# Refining a minibinder against the flagellar protein FliS

The target was FliS from Candidatus Trichorickettsia mobilis, and the starting design was a 93-residue minibinder.

Target sequence: MDPYAQYKSVAIKYVNKTQQVVLIFDEVIKKLYQAKKSAQENDIEEKYKSLRKAADIFDIVRAGIDVEDGNETMRYFDRFLFSASMEMEKLNIEEDIIEDTQKLIDAVRGVRDAIVVAAEAEGII

Starting design: MSEEERERLLEDFFEIRLRKRREFREILRRARSEGIDPFDLLFFSFDDFDFLSEEQRQKLPKAFEAGMSNFDPRYLKYEAEDDRDRRRRRRRR

A model of the two together, with the target as the first chain:
Amino acid sequence: MDPYAQYKSVAIKYVNKTQQVVLIFDEVIKKLYQAKKSAQENDIEEKYKSLRKAADIFDIVRAGIDVEDGNETMRYFDRFLFSASMEMEKLNIEEDIIEDTQKLIDAVRGVRDAIVVAAEAEGII
Amino acid sequence: MSEEERERLLEDFFEIRLRKRREFREILRRARSEGIDPFDLLFFSFDDFDFLSEEQRQKLPKAFEAGMSNFDPRYLKYEAEDDRDRRRRRRRR
């Protein structure tokens, strides 16, 4: 049995909202790295699958969000998730995407890190 | 290919993607109404940054904008269309 897989499943069930969104962002980053590696190896099918999975994850997160007027933070978060997902789909139809995929990874990581910094400032992680 | 032709192809591509995303959201909504939830432990608990103080929440939009800064600015046009469509579905019948 893969101890990491078992540990991850239990952690997701009992983690707070911050940890849940961070785990989701880390999974997207993982798929983006898989897409970058696949592009480097000319594995076009795996590149497409990895980028699609990354975009689908953010679309699933967006499906659970109901952005109310006046919730500026969530409006901008939803806008980021939408825009990042669109960029993933654009990369899925382009060639020679290694540099642009890395830029997208850096952007997603930067947002992830900002959420972590905010949570650390609140003392909840 | 002319710039006008390139622009029209990009618009068509993004419209197809927006339509697929609407269909995906509808499938998820129906699954939830039927008691089928493939993401019941992860995605139902996160719907807001309500665990942060207003001070910390107010800092996040700049980071979100920075994350988008190198993306195609046309995504904002498509986001407005997607946002209008999502609001319409809240009022459906």
């Amino acid at each position: 049995m893969d101890p990491y897989a078992q540990y991850k499943s239990v952690a997701i069930k009992y983690v707070n909202k911050t940890q849940q969104v961070v785990l989701i962002f880390d999974e997207v980053i993982k798929k983006l790295y898989q897409a970058k590696k696949s592009a480097q190896e000319n594995d076009i099918e795996e590149k497409y699958k990895s980028l699609r999975k990354a975009a689908d994850i953010f679309d699933i997160v967006r499906a659970g969000i109901d952005v109310e007027d006046g919730n500026e933070t969530m409006r901008y978060f939803d806008r980021f998730l939408f825009s990042a997902s669109m960029e993933m789909e654009k990369l899925n139809i382009e060639e020679d995407i290694i540099e642009d995929t890395q830029k997208l990874i850096d952007a997603v990581r930067g947002v992830r890190d900002a959420i972590v910094v905010a949570a650390e400032a609140e003392g909840i992680i | 290919m002319s710039e006008e032709e390139r622009e029209r192809l990009l618009e068509d591509f993004f419209e197809i993607r927006l339509r697929k995303r609407r269909e995906f959201r509808e499938i998820l909504r129906r699954a939830r109404s039927e008691g089928i939830d493939p993401f019941d432990l992860l995605f139902f608990s996160f719907d807001d940054f309500d665990f942060l103080s207003e001070e910390q929440r107010q800092k996040l939009p700049k980071a979100f904008e920075a994350g988008m800064s190198n993306f195609d600015p046309r995504y904002l046009k498509y986001e407005a269309e997607d946002d209008r469509d999502r609001r319409r579905r809240r009022r459906r019948r």

The binder met the largely helical target with three helices and a long loop. Its first helix ran past target D59, M86 and E89, and the loop reached target K17, V21 and M74. The second helix lay against target T73, Y76 and I115, while the third returned to target F82 and M86.

All structures and binding changes here were computed, and none was confirmed by measurement. Each mutant was compared with the parent sequence, meaning the best design up to that point.

## 1. F71->E

With the starting design as the baseline, F71->E lowered predicted affinity. The binder's phenylalanine had rested against target S83, A84, E87 and L104, whereas glutamate found no lasting partner. Binder Y75 also lost its hydrogen bond to target E87. A carboxylate probably suited this partly nonpolar, partly acidic patch poorly, and the mutation was dropped.

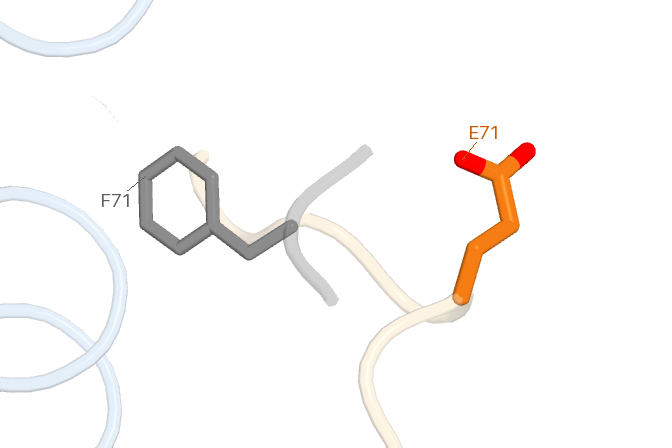
F71->E, with the old binder overlaid on the new pose, the old side chain gray and the new one orange; target residues, blue in these close-ups, are too distant to appear here. The close-ups each come from a single predicted structure, whose polar contacts are dashed; the text follows the consensus of the predictions, so the two can differ.

## 2. S53->H + Q56->E

For S53->H + Q56->E, the computed binding verdict was unfavorable. Histidine kept the backbone hydrogen bond to target E122 but lost serine's additional bond to it. Glutamate at binder position 56 gave up contact with target A118 and placed a negative charge beside E122. Repulsion or the lost bond could have been responsible, and neither mutation was kept.

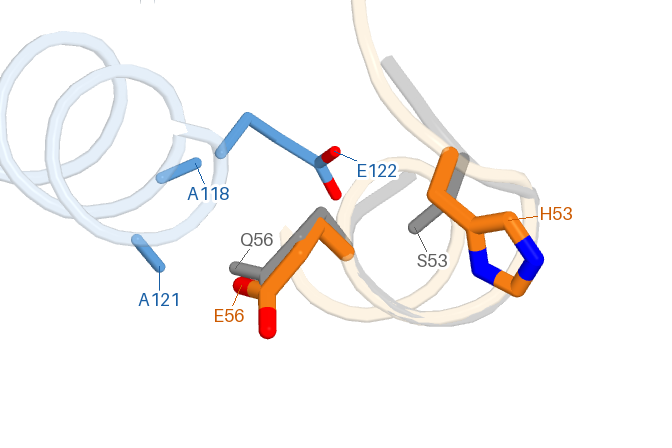
S53->H + Q56->E beside target A118, A121 and E122.

## 3. F51->A + F71->A

When F51->A + F71->A was made, predicted recognition of the target deteriorated. Binder A51 still reached target I124, but no longer K17 or T18. Binder A71 only grazed target S83, leaving the ring's former patch uncovered. Given the first mutant, losing F71 was a plausible cause, although this pair could not separate the effects. The parent sequence stood.

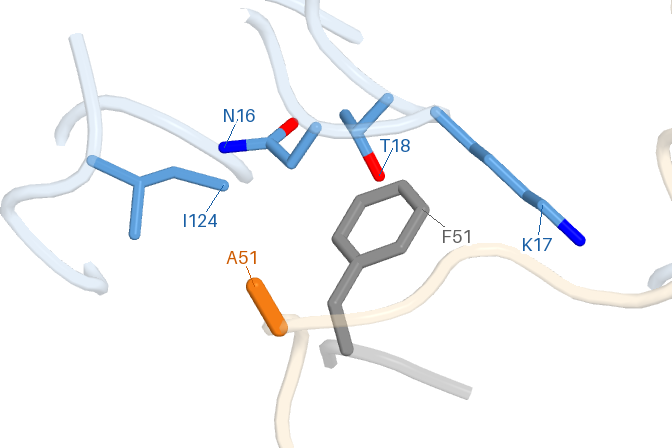
F51->A near target N16, K17, T18 and I124.

## 4. Y78->P

Y78->P was modelled as a regression from the parent sequence. The binder's tyrosine had covered target F82 and M86, while proline merely brushed target R79, and the pose shifted. Proline lacks a backbone NH, so it may have disturbed the third helix as well as removing an aromatic contact. Tyrosine stayed.

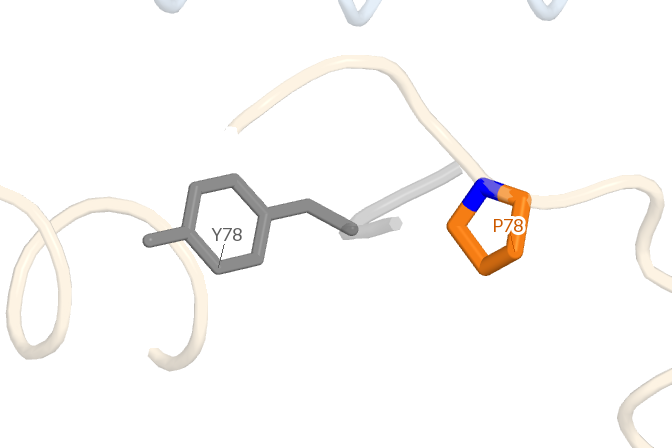
Y78->P, with the old binder overlaid on the new pose and no target residue near enough to draw.

## 5. F46->I + Y75->I

F46->I + Y75->I likely disfavored complex formation, according to the prediction. Binder I46 retained target V21 and F77 but lost M74. Binder I75 kept tyrosine's neighbors and added target K90, yet had no hydroxyl to bond with target E87. That missing bond may have mattered, but neither mutation was tested alone. Both were discarded.

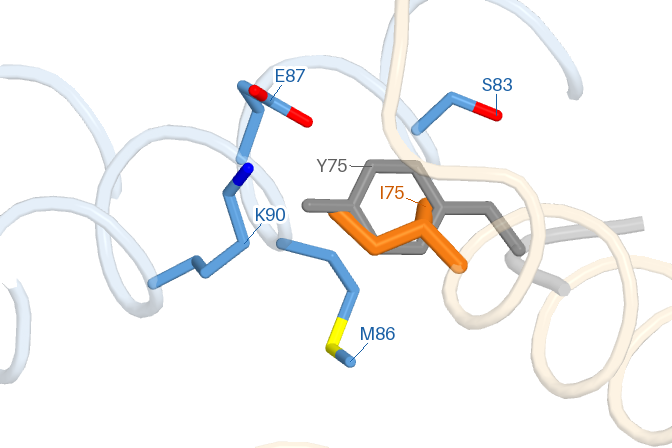
Y75->I against target S83, M86, E87 and K90.

## 6. R17->K + F46->G

Relative to the parent sequence, R17->K + F46->G raised predicted affinity. The binder's arginine had paired with target E89. Lysine kept that salt bridge, added one to target D59, hydrogen-bonded to target S85 and lay against target F82 and M86, though target R52 remained a nearby like charge.

Glycine at binder position 46 surrendered the ring's contacts with target V21, M74 and F77. The lysine may have fitted better, or glycine may have let the loop resettle; the credit could not be divided. This mutant became the parent sequence.

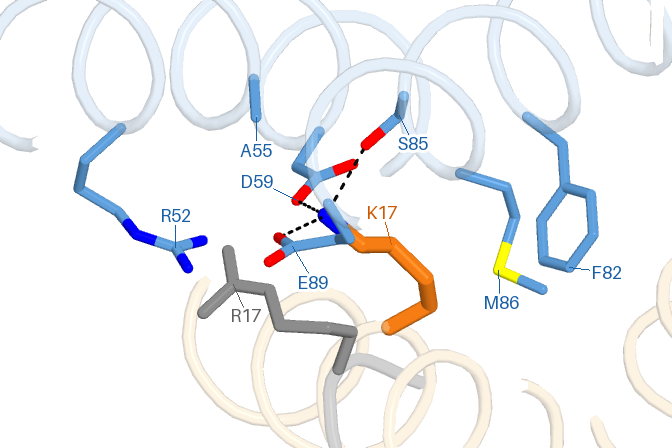
R17->K among target R52, D59, F82, S85, M86 and E89, with the old binder overlaid on the new pose.

## 7. F44->L

The predicted verdict on F44->L was unfavorable. In the new parent sequence, binder F44 touched target V61 and F77. Leucine contacted target K17, V21, I65, M74 and F77, with backbone hydrogen bonds to target G64 and D66. Binder F13 lost target K90, but the contacts did not clearly explain the decline. A broader footprint was no guarantee of improvement, and F44 remained.

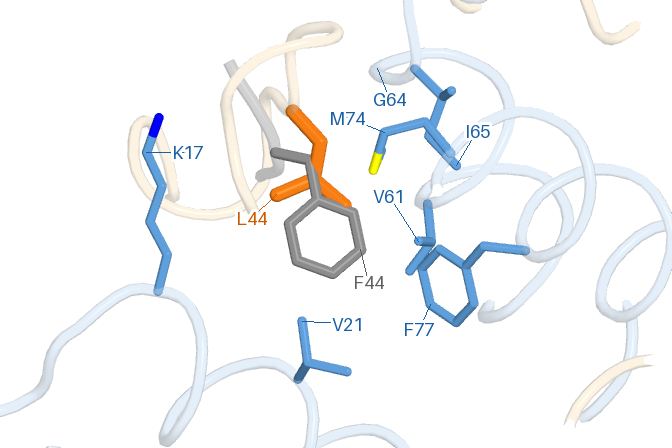
F44->L surrounded by target K17, V21, V61, I65, M74 and F77.

## 8. I16->L + L60->E

With I16->L + L60->E, predicted recognition deteriorated sharply, and the complex could no longer be modelled with confidence. Binder I16 had touched target E89, and binder L60 had nestled against target T73, A114 and I115. Burying a carboxylate on a largely nonpolar surface is costly, making L60->E the likelier culprit, though it was not isolated. The pair was rejected.

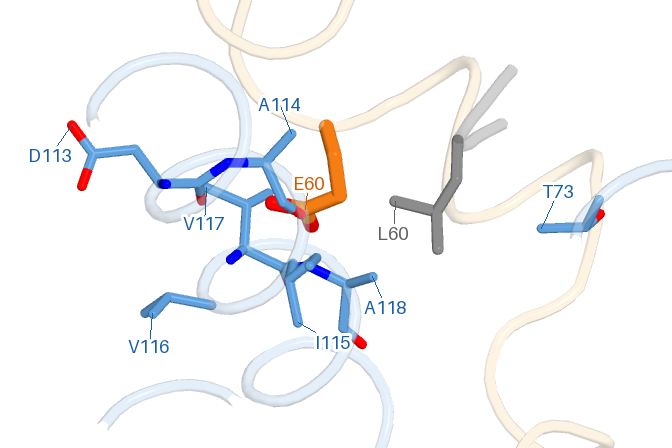
L60->E near target T73, A114, I115 and A118, with the mutant overlaid on the earlier design's pose.

## 9. L76->S + R87->H

L76->S + R87->H was computed to be a step back from the parent sequence. Both leucine and serine at binder position 76 only skimmed the target. Binder R87 had formed a salt bridge with target E68, despite lying near target R75, whereas histidine held no stable contact. The pose also moved. Losing the charge pair may have contributed, and neither mutation went forward.

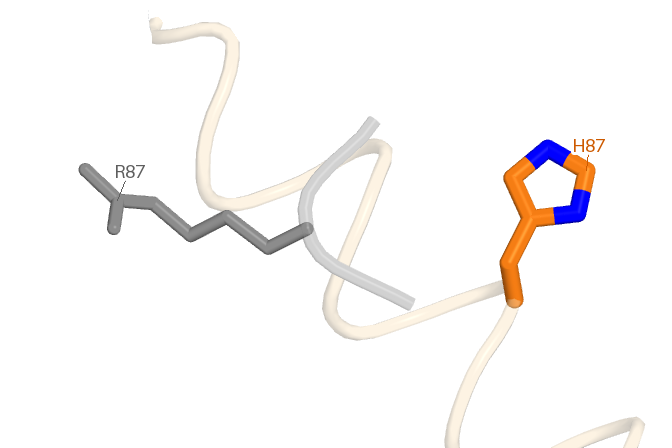
R87->H, with the old binder overlaid on the new pose and no target residue within drawing range.

## 10. D48->F + R90->K

D48->F + R90->K was expected to disfavor complex formation. Binder D48 had touched target M74, while phenylalanine spread across target V21, V61, I65, M74 and F77. Binder F44 lost target V61, suggesting that the rings competed for one site. At binder position 90, lysine traded arginine's salt bridge with target D66 for one with target E68. Either mutation could have been at fault, and the parent sequence was retained.

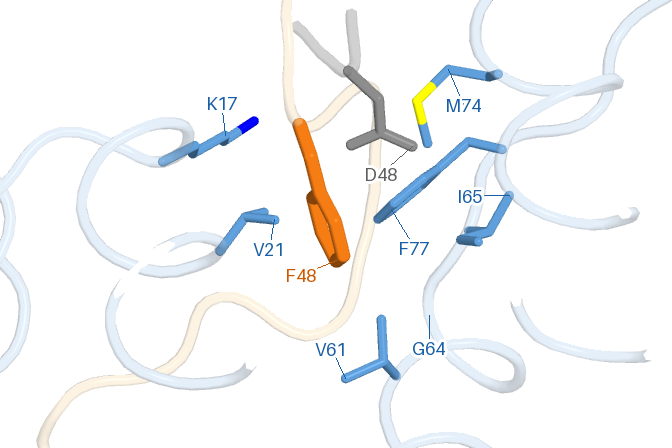
D48->F beside target V21, V61, I65, M74 and F77.

## 11. F24->Y + E79->A

Against the parent sequence, F24->Y + E79->A raised computed affinity. Binder Y24 stayed on target D59 and I60, reached target P3 and added a hydrogen bond to target D56. Binder A79 kept contact with target F82, lost target R79 and removed a negative charge from beside target D78. Both changes made chemical sense near acidic residues, though their shares were unknown. Both entered the parent sequence.

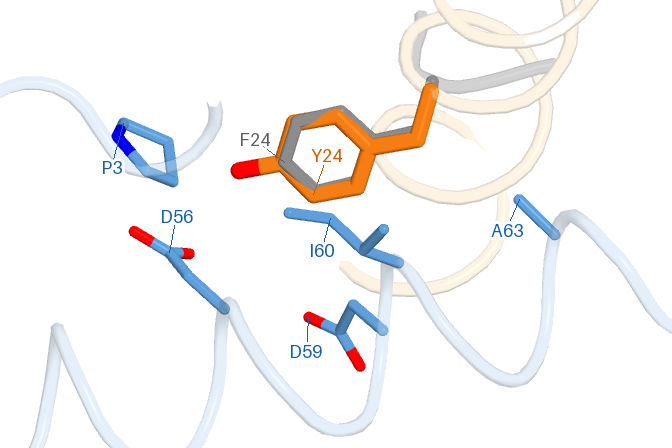
F24->Y with target P3, D56, D59, I60 and A63.

## 12. M68->K

For M68->K, the modelled binding verdict was unfavorable. Lysine touched the same target residues as methionine: R79, F80 and S83. The problem was plausibly chemical, since a positive charge had replaced a nonpolar side chain beside an arginine and an aromatic ring. Binder Y24 also lost its bond to target D56. Methionine was kept.

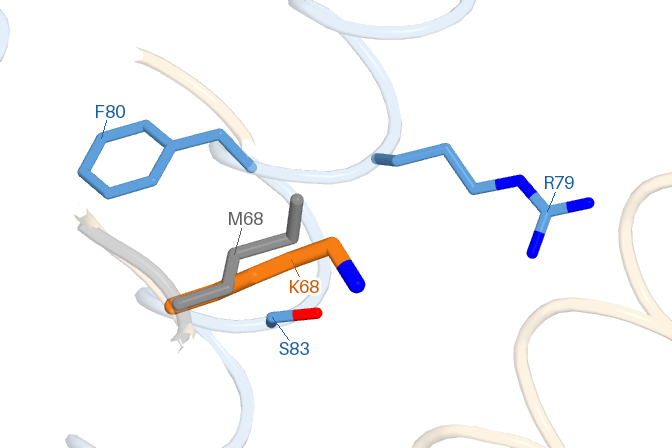
M68->K against target R79, F80 and S83.

## 13. F49->D

After F49->D, predicted recognition continued essentially unaltered. The binder's ring had contacted target T73, M74 and F77, while aspartate made no persistent contact. Binder F51 picked up target V21 and M74, so rearrangement of the loop may have compensated. The mutation was not adopted.

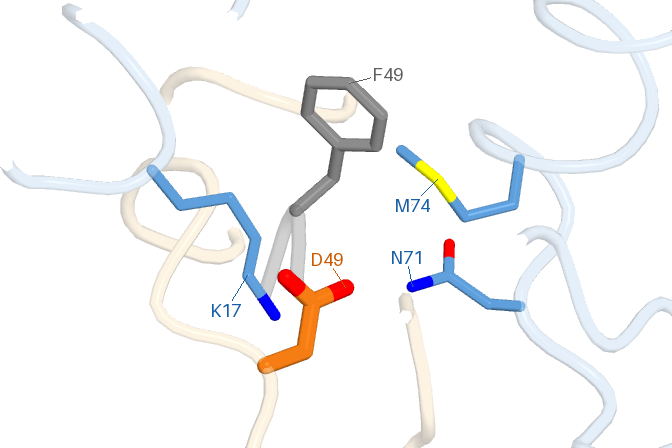
F49->D near target K17, N71 and M74, with the old binder overlaid on the new pose.

## 14. F49->L

F49->L was computed to bring little change from the parent sequence. Leucine retained only target M74 among the ring's partners. Together with the aspartate mutant, this suggested that binder position 49 was tolerant despite its nonpolar contacts. The parent sequence kept F49.

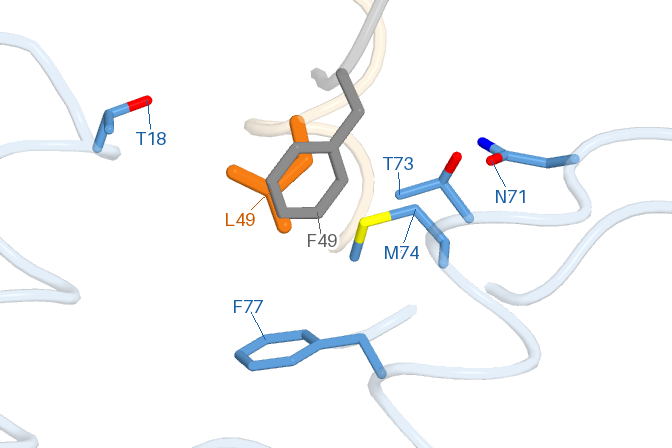
F49->L beside target T18, N71, T73, M74 and F77.

## 15. L41->F

L41->F was predicted to leave complex formation about the same. The binder's leucine had lightly touched target Y14, K17 and Q20, and phenylalanine only grazed the latter two. Extra bulk apparently offered little at such a loose contact, so leucine stayed.

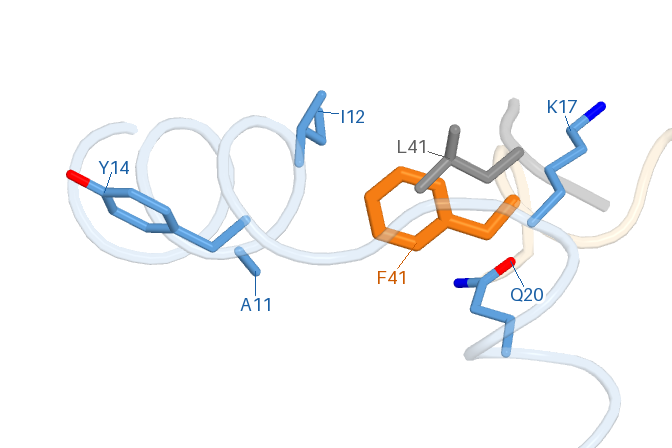
L41->F near target Y14, K17 and Q20.

## 16. F51->G

With the parent sequence as the baseline, F51->G raised predicted affinity. Binder F51 had leaned on target E122 and I124, which glycine scarcely reached. Elsewhere, binder Y24 and I27 gained target Y7, and binder E34 hydrogen-bonded to target Y4. Glycine's flexibility may have let the binder settle against the target's N-terminal region. The earlier alanine here had been paired with F71->A, so it had not shown that F51 was needed. The glycine was carried forward.

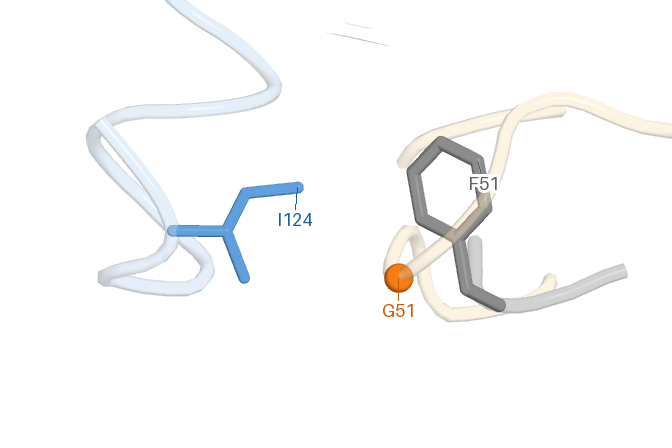
F51->G beside target I124, with the old binder overlaid on the new pose.

## What this target wants from a binder

The best design carried R17->K + F24->Y + F46->G + F51->G + E79->A. Its predicted binding was far better than that of the start, and its interface was modelled with confidence.

Final design: MSEEERERLLEDFFEIKLRKRREYREILRRARSEGIDPFDLLFFSGDDFDGLSEEQRQKLPKAFEAGMSNFDPRYLKYAAEDDRDRRRRRRRR

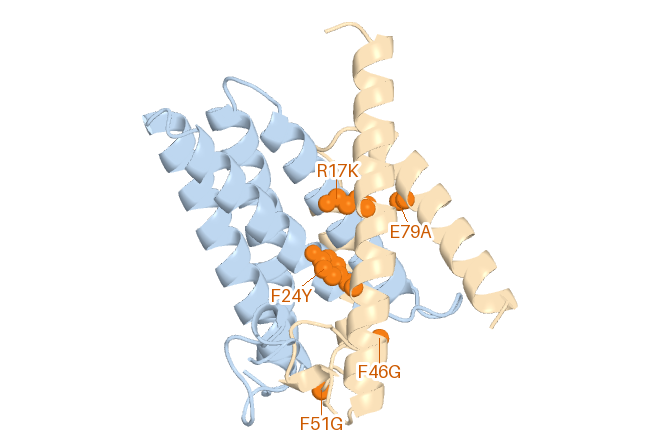
The whole final complex, with the target pale blue, the binder pale orange and side chains that differ from the start as orange spheres.

The predictions favored aromatic or nonpolar side chains at the binder's main packing sites: F71 by target A84 and L104, Y78 on target F82 and M86, M68 on target F80, and F44 by target V61 and F77. Binder L60, against target I115, probably belonged with them.

Paired mutants, which gave less certain evidence, favored polar groups matched to the target's acids. These were binder K17 between target D59 and E89, binder Y24 at target D56, binder Y75 at target E87, and uncharged binder S53 and Q56 at target E122. In the loop, glycine was favored at binder position 51 and, alongside K17, at 46, while positions 41 and 49 tolerated the substitutions tried.

The predictions argued against charges on nonpolar patches at binder positions 60, 68 and 71, and against proline in place of Y78. More tentatively, they discouraged acids beside target D78 or E122, and a second ring crowding the site held by binder F44.